# Mutating a nanobody against a single-stranded DNA-binding protein

The target is a single-stranded DNA-binding protein from Bacteroidota. The site lies mostly on its strands, where hydrophobic side chains mix with charged ones, many of them arginines. All structures and binding effects described here are computed, not measured.

Target sequence: MRGMNRVMLVGNLGKDPEVKILGDGISVARIQLATTEVFRDKDGTAKADTQWHTVIFWRGLAELAGKYLRKGSLVYVEGKMRYRKYEDKEGVMRYVAEVMANHLLMLDKRMSESKVDDSVEELLPF

Starting nanobody sequence: QVQLVESGGGLVQVGGSLRLSCVVSGSVYRILGAGWYRQAPGKRREMVADIYEGGDTKYAGSVKGRFTISRDNAKKTSYLQMNNVKPEDTGVYYCRLYSWDTYWGQGTQVTVSS

Co-folded model of the target and the binder:
């Protein structure tokens, strides 16, 4: 093993997934995932630090994301961090970070189907 | 503006080879893959070959073993190597860029002479 590249996130979707079907029926999906950490500063004031992550799913995971996820869905995702660059329409080089997901867990009990578990509490961003 | 420009089309003898190129110009936020499609007169445009992010490829059964798709990411170019061409390979060849938006080239004619 020459190194490790792993990202693990728990958070809420900021909007519905974008799903695209490519040429031979291969699915790809993109979500915007918010992770929020709540803390108090030295003055005791409550603060929130929200970070936004672009997460990409391929094939079966993309199909699951498109079928079950919606704006506000609470998920755990795990994958690899990928960096890339592109030149925007003004000629400026832009850098993008994306999580290439290989695991998805749905933490919203509404996504756990019609089976209701009254002991399960919907988790909010950390 | 995003433009896809095909080149390398033309006349080729049965059994011969031809290499098509597709250069992407302009700003594309995310490239998910590339493909080549073709359309014979009076027929629907059909998939010939796809290549996806990560290198996976897919071919139409009629060209498998004869055609090869590849990419050069540094040049923002995809290629279709056409070997052992047959008369039924005649048509207009279009490159396609898979992105969150759909992009097509204007097409390049390939004619296989008998």
């Amino acid at each position: 093993m020459r190194g490790m590249n792993r990202v693990m996130l728990v958070g809420n979707l900021g909007k519905d997934p974008e799903v695209k079907i490519l040429g031979d029926g291969i699915s790809v999906a993109r979500i915007q995932l918010a992770t929020t950490e709540v803390f108090r500063d030295k003055d005791g004031t409550a603060k929130a630090d929200t970070q936004w992550h672009t997460v990409i799913f391929w094939r079966g995971l993309a199909e699951l994301a498109g079928k079950y996820l919606r704006k506000g869905s609470l998920v755990y995702v795990e994958g690899k961090m990928r960096y890339r660059k592109y030149e925007d329409k003004e000629g400026v080089m832009r850098y993008v970070a994306e999580v290439m997901a290989n695991h998805l867990l749905m933490l919203d009990k509404r996504m756990s189907e019609s089976k209701v578990d009254d002991s399960v509490e919907e988790l909010l961003p950390f | 503006q995003v433009q896809l420009v095909e080149s390398g089309g033309g006349l080729v003898q049965v059994g011969g080879s031809l290499r098509l190129s597709c250069v992407v110009s302009g700003s594309v936020y995310r490239i998910l893959g590339a493909g080549w499609y073709r359309q014979a007169p009076g027929k629907r445009r059909e998939m010939v070959a796809d290549i996806y992010e990560g290198g996976d490829t897919k071919y139409a059964g009629s060209v498998k073993g004869r055609f090869t798709i590849s990419r050069d990411n540094a040049k923002k170019t995809s290629y279709l190597q056409m070997n052992n061409v047959k008369p039924e390979d005649t048509g207009v060849y279009y490159c396609r860029l898979y992105s969150w938006d759909t992009y097509w080239g204007q097409g390049t004619q390939v004619t296989v002479s008998s």

Numbering is sequential along each chain, not by an antibody scheme. Each variant is built on and compared with the template, the best design so far. Mutations are always in the nanobody.

## 1. What does V28A do in CDR1?

The calculation strongly disfavors V28A. The valine only grazes target Y86, yet the variant has no reliable pose on the target. So light a contact does not explain the loss.

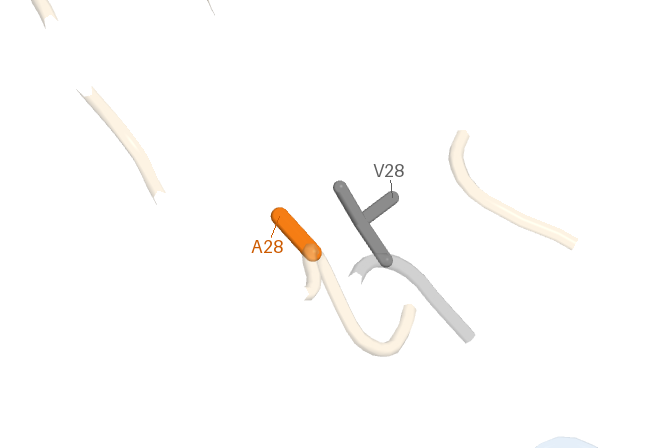
V28A, with no target residue near enough to draw; close-ups show old side chains in gray, new ones in orange and target residues in blue. Only one of the repeated predictions is pictured each time, with dashes for its possible hydrogen bonds; the text counts only contacts that most of the models share.

## 2. How does V28T fare?

V28T is also strongly disfavored, again without a dependable pose. Threonine keeps valine's shape but adds polarity, so the loop may need both bulk and hydrophobicity here.

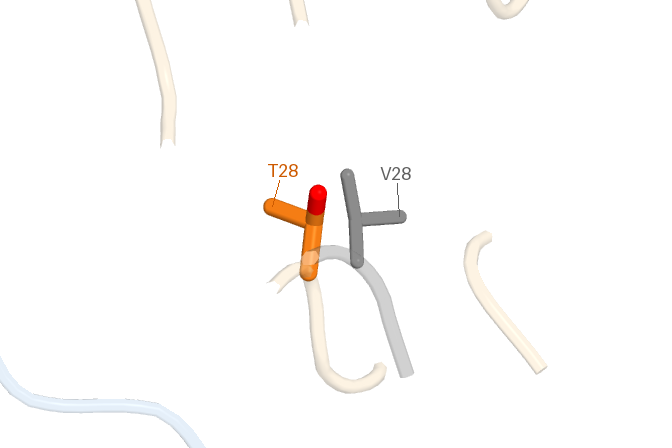
V28T, with no target residue near enough to draw.

## 3. What happens with Y52I in CDR2?

Y52I is heavily disfavored. The tyrosine rests against target L22 and I26, whereas the variant cannot be placed with confidence. Hydrophobicity alone seems insufficient.

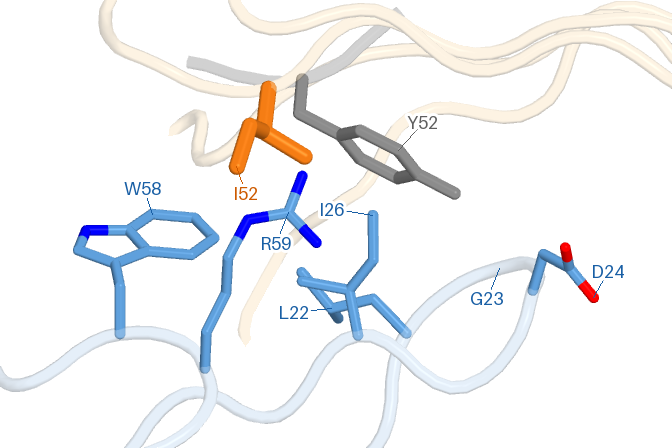
Y52I with target L22, I26 and W58.

## 4. What does Y29E change in CDR1?

Y29E is favored by the calculation and becomes the template. Glutamate keeps tyrosine's backbone hydrogen bond to target R84 and its packing against target Y86. It trades contact with target V96 for salt bridges to target R30 and R84, suggesting that an acid better complements this basic patch.

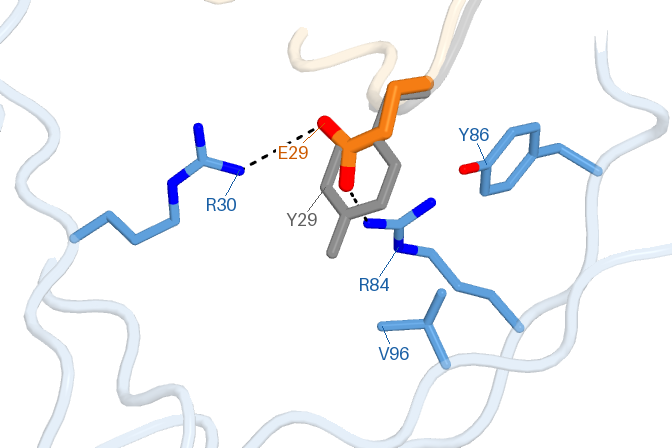
Y29E with target R30, R84, Y86 and V96.

## 5. How does Y98S in CDR3 compare?

Y98S is strongly disfavored. The tyrosine lies against target L22 and G23 and hydrogen-bonds to the latter's backbone, while serine merely brushes the leucine, probably for lack of reach. Nanobody R96 also comes near the like-charged target K20.

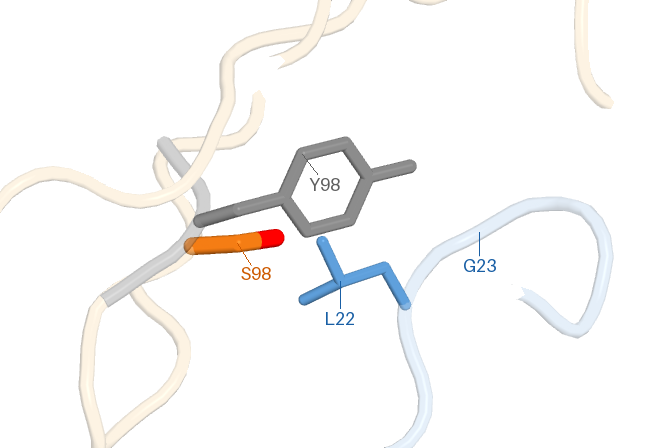
Y98S with target L22 and G23.

## 6. What do E29D and R30I do together?

The calculation strongly disfavors this CDR1 pair. The shorter aspartate keeps only the backbone hydrogen bond to target R84. Isoleucine still touches that residue but loses arginine's salt bridge to target E98. Both positions lose charge pairing, so either could be responsible.

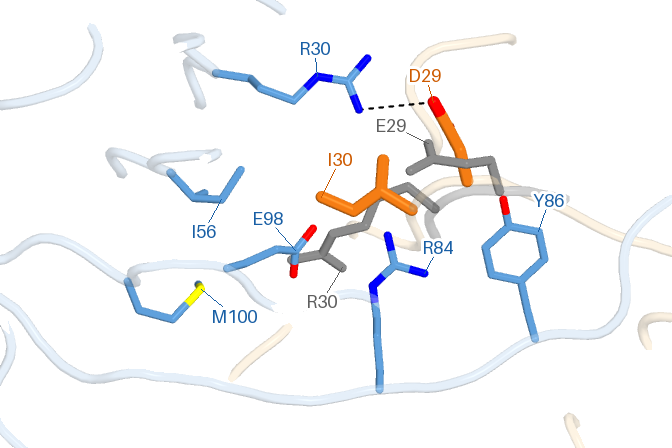
E29D and R30I with target R30, R84, Y86 and E98.

## 7. What is the effect of S99Y in CDR3?

S99Y is disfavored by a wide margin. Serine hardly reaches target K20, and tyrosine yields no convincing pose. The ring may crowd or reshape the loop, though the contacts cannot show this.

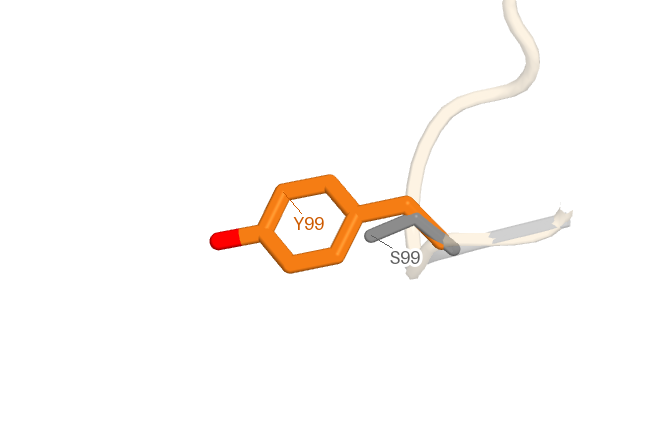
S99Y, with no target residue near enough to draw.

## 8. How do R30L and E53R fare?

Together they are strongly disfavored. In the template, CDR1's R30 pairs with target E98 and CDR2's E53 leans on target W58; the variant's placement is uncertain. Losing the salt bridge or adding positive charge near target arginines could each contribute.

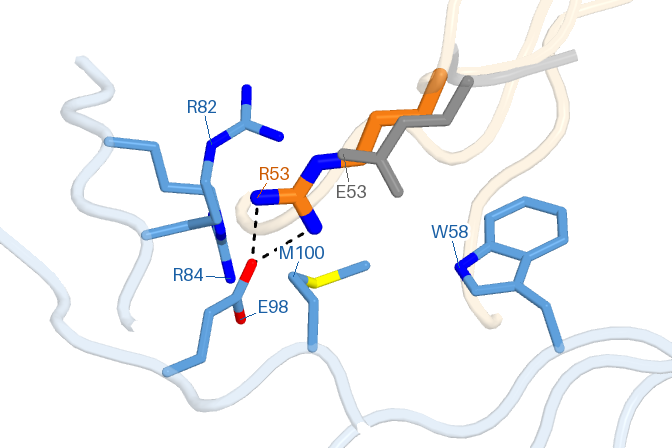
E53R with target W58, R82 and R84.

## 9. What does W100F do in CDR3?

The calculation favors W100F, which joins the template. Tryptophan covers target E18, K20, V28, A29 and R30, with a backbone hydrogen bond to the lysine. Phenylalanine retains only target E18, A29 and R30, and nanobody R96 approaches the like-charged target K20. The smaller ring may fit more easily, but the contacts do not explain the gain.

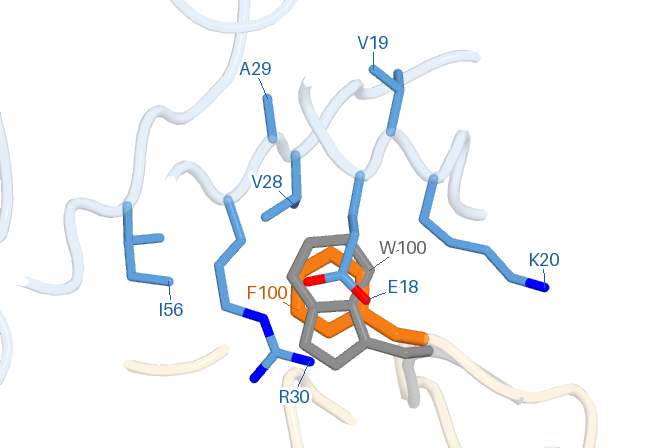
W100F with target E18, K20, V28, A29 and R30.

## 10. What comes of L32F with K58S?

This pair is favored, and both mutations are carried forward. In CDR1, phenylalanine keeps leucine's contacts with target V28 and W58, though not L22. In CDR2, serine hydrogen-bonds to target D24, replacing lysine's salt bridge. Nanobody F100 gains target V19, while nanobody Y98 loses its hydrogen bond. Ring-to-ring packing on the tryptophan may help, but neither mutation can be credited alone.

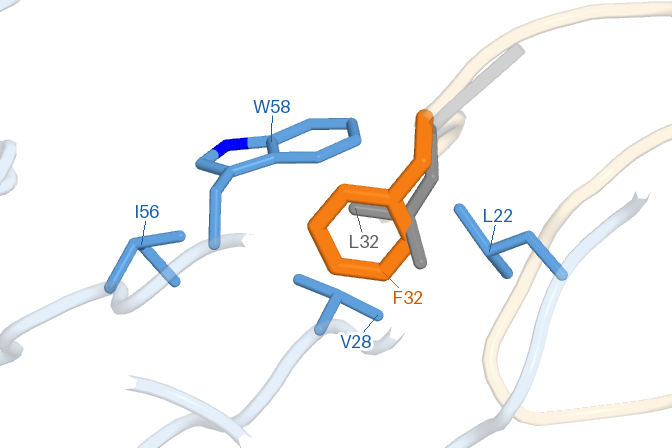
L32F with target L22, V28, I56 and W58.

## 11. How do F32Y and F100L compare with the template?

They are disfavored by the calculation. Tyrosine adds contact with target I56, but leucine touches only target E18, where phenylalanine also reaches V19, K20 and R30. That lost packing may outweigh the additions, which include hydrogen bonds from nanobody S27 and D50 to the target backbone, although the mutations' effects are not separated.

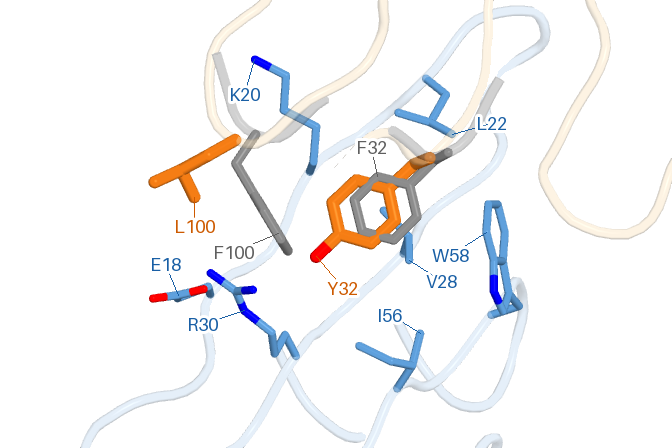
F32Y and F100L with target E18, K20, R30, I56 and W58.

## 12. What does R30Y do?

R30Y is strongly disfavored. Arginine forms a salt bridge with target E98 despite lying near target R82 and R84. Tyrosine packs more widely and hydrogen-bonds to target R84 and E98, but carries no charge. Nanobody E29 also loses its bridge to target R84, and nanobody Y52 and F100 lose some packing. The charge network appears to matter more than the added contact.

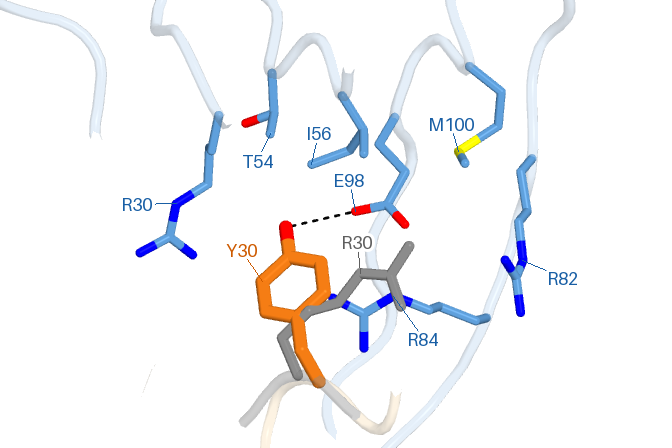
R30Y with target R30, I56, R84 and E98.

## 13. What happens with F32L and E53W?

The calculation heavily disfavors the combination. Both template residues touch target W58, and nanobody E53 pairs with target R82; the variant finds no reliable pose. Earlier templates accommodate leucine at 32, making the bulky, uncharged tryptophan the likelier cause.

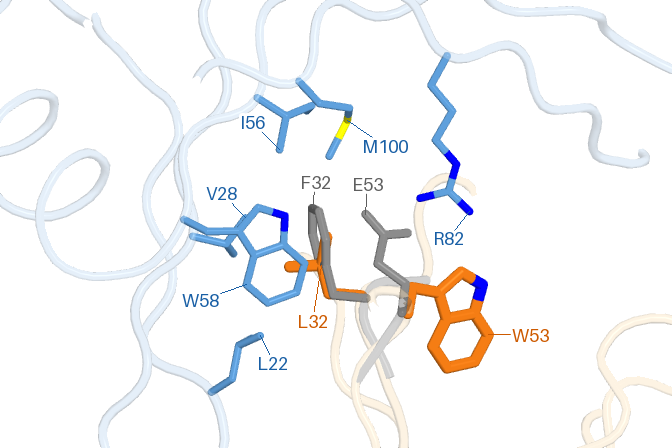
F32L and E53W, laid onto the earlier design's pose, with target V28, W58 and R82.

## 14. How does E29D with D56W fare?

This variant is disfavored. Aspartate at 29 keeps the salt bridge to target R30 but loses the one to target R84. In CDR2, tryptophan exchanges a bridge to target R59 for packing against target I26. Either lost ion pair could account for the decline.

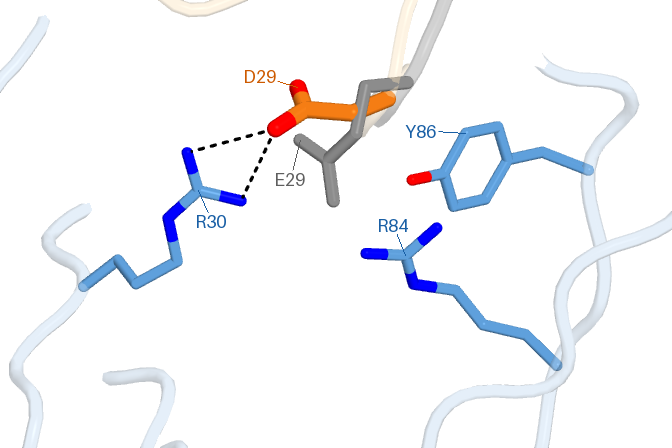
E29D with target R30, R84 and Y86.

## 15. What does Y52N change?

Y52N is strongly disfavored by the calculation. Tyrosine now touches target L22, I26 and W58 and hydrogen-bonds to the backbone of target G23, whereas asparagine makes no lasting contact. Nanobody D56 and S58 lose their polar links too, suggesting that the ring positions CDR2.

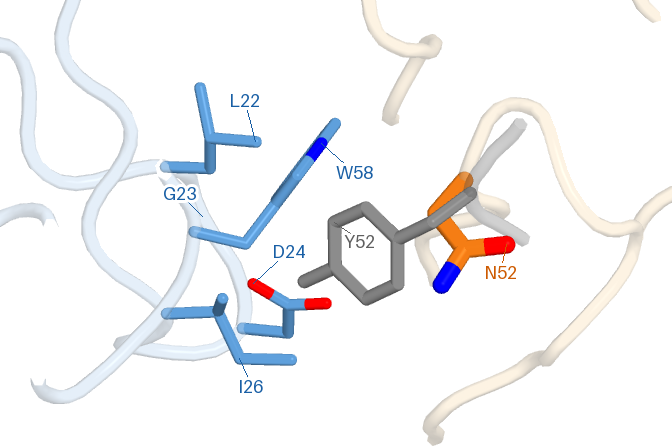
Y52N with target L22, G23, I26 and W58.

## 16. What does S99Y do on the current template?

S99Y is again strongly disfavored. Serine only skims target K20 and L22, and tyrosine leaves the pose uncertain. The repeat suggests a need for a small residue, which the contacts leave unexplained.

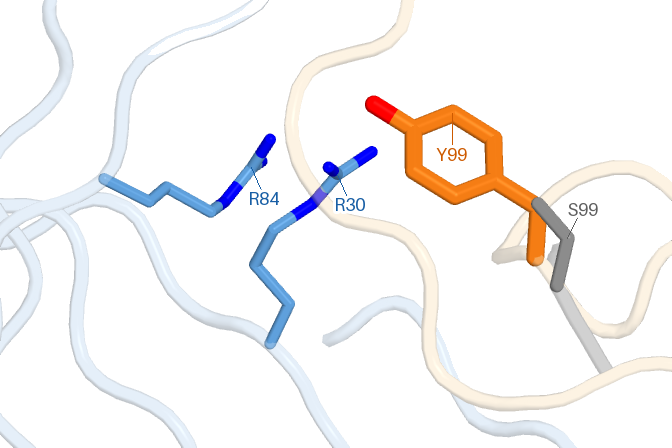
S99Y with target R30 and R84.

## 17. How does E29L fare?

The calculation disfavors E29L by a large margin. Leucine preserves the backbone hydrogen bond to target R84 and the packing against target Y86, but neither salt bridge. This points to charge as glutamate's main contribution.

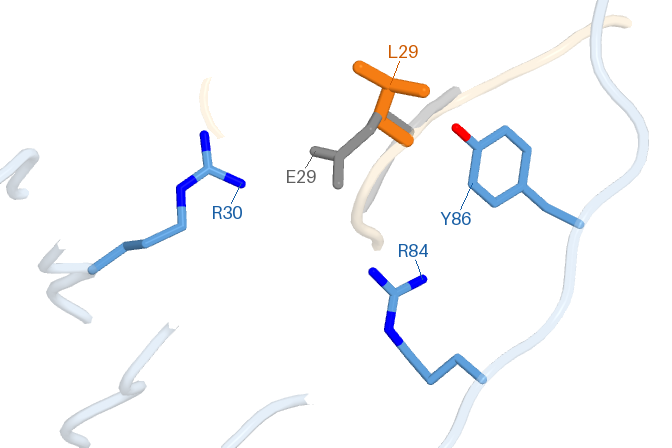
E29L with target R30, R84 and Y86.

## 18. What is the effect of S58R?

S58R is roughly neutral, so the template keeps serine. Arginine replaces serine's hydrogen bond to target D24 with one to that residue's backbone, and lies against target D24 and I26. The position seems to accept polar side chains of different sizes.

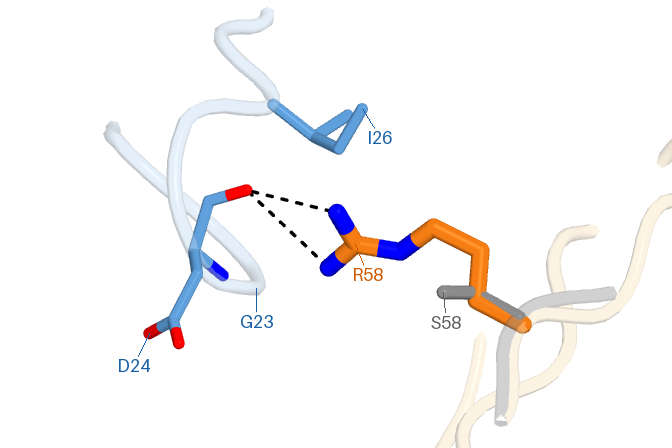
S58R with target G23, D24 and I26.

## 19. What do Y52R and R96Y do together?

They are strongly disfavored. Arginine at 52 still touches target L22 and I26 and pairs with target D24, but loses target W58 and G23 and sits near the like-charged target R59. In CDR3, position 96 goes from grazing target I21 to hydrogen-bonding with target K20. The other variants at 52 implicate Y52R, though R96Y is untested alone.

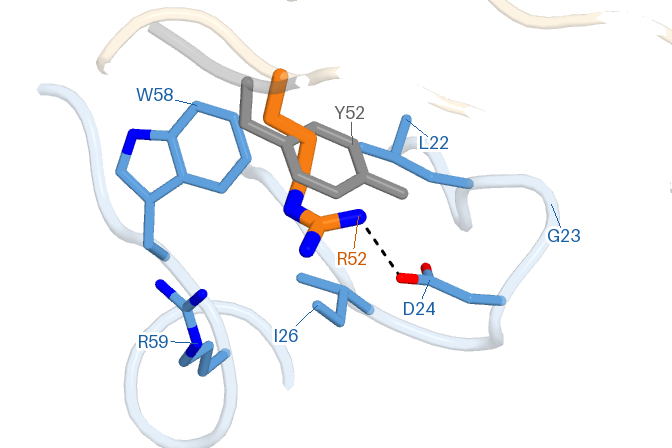
Y52R with target L22, D24, I26, W58 and R59.

## What does this target want from a binder?

The best design combines Y29E, L32F, K58S and W100F. The calculation strongly favors it over the start and predicts its interface with confidence.

Final sequence: QVQLVESGGGLVQVGGSLRLSCVVSGSVERIFGAGWYRQAPGKRREMVADIYEGGDTSYAGSVKGRFTISRDNAKKTSYLQMNNVKPEDTGVYYCRLYSFDTYWGQGTQVTVSS

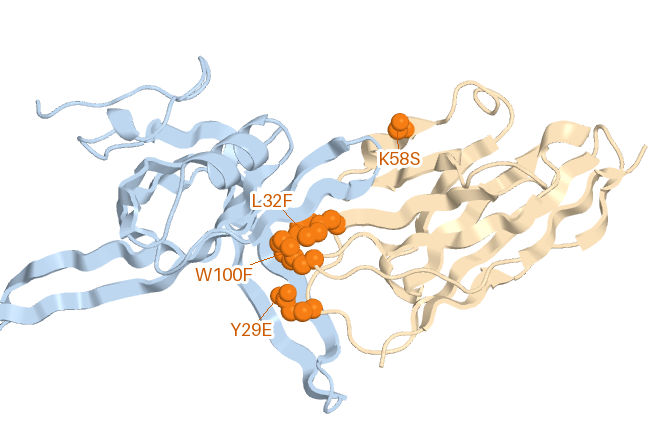
The final complex, with the target pale blue, the nanobody pale orange and mutated side chains as orange spheres.

The predictions favor matched charges: glutamate at nanobody position 29 to reach target R30 and R84, and arginine at 30 to pair with target E98. Acids at 53 and 56 meet target R82 and R59, though these positions are changed only in double mutants.

They also favor aromatic rings on the target's strands. Tyrosines at nanobody positions 52 and 98 cover the region around target L22, and phenylalanine is preferred to tryptophan at 100. Phenylalanine at 32, against target V28 and W58, has support only from paired mutations. Nanobody position 58 accepts serine or arginine.

The predictions argue against breaking the salt bridges at 29 and 30, even for wider packing, and against replacing either tyrosine. They also favor keeping nanobody V28 and S99, which scarcely meet the target yet tolerate none of the replacements tried.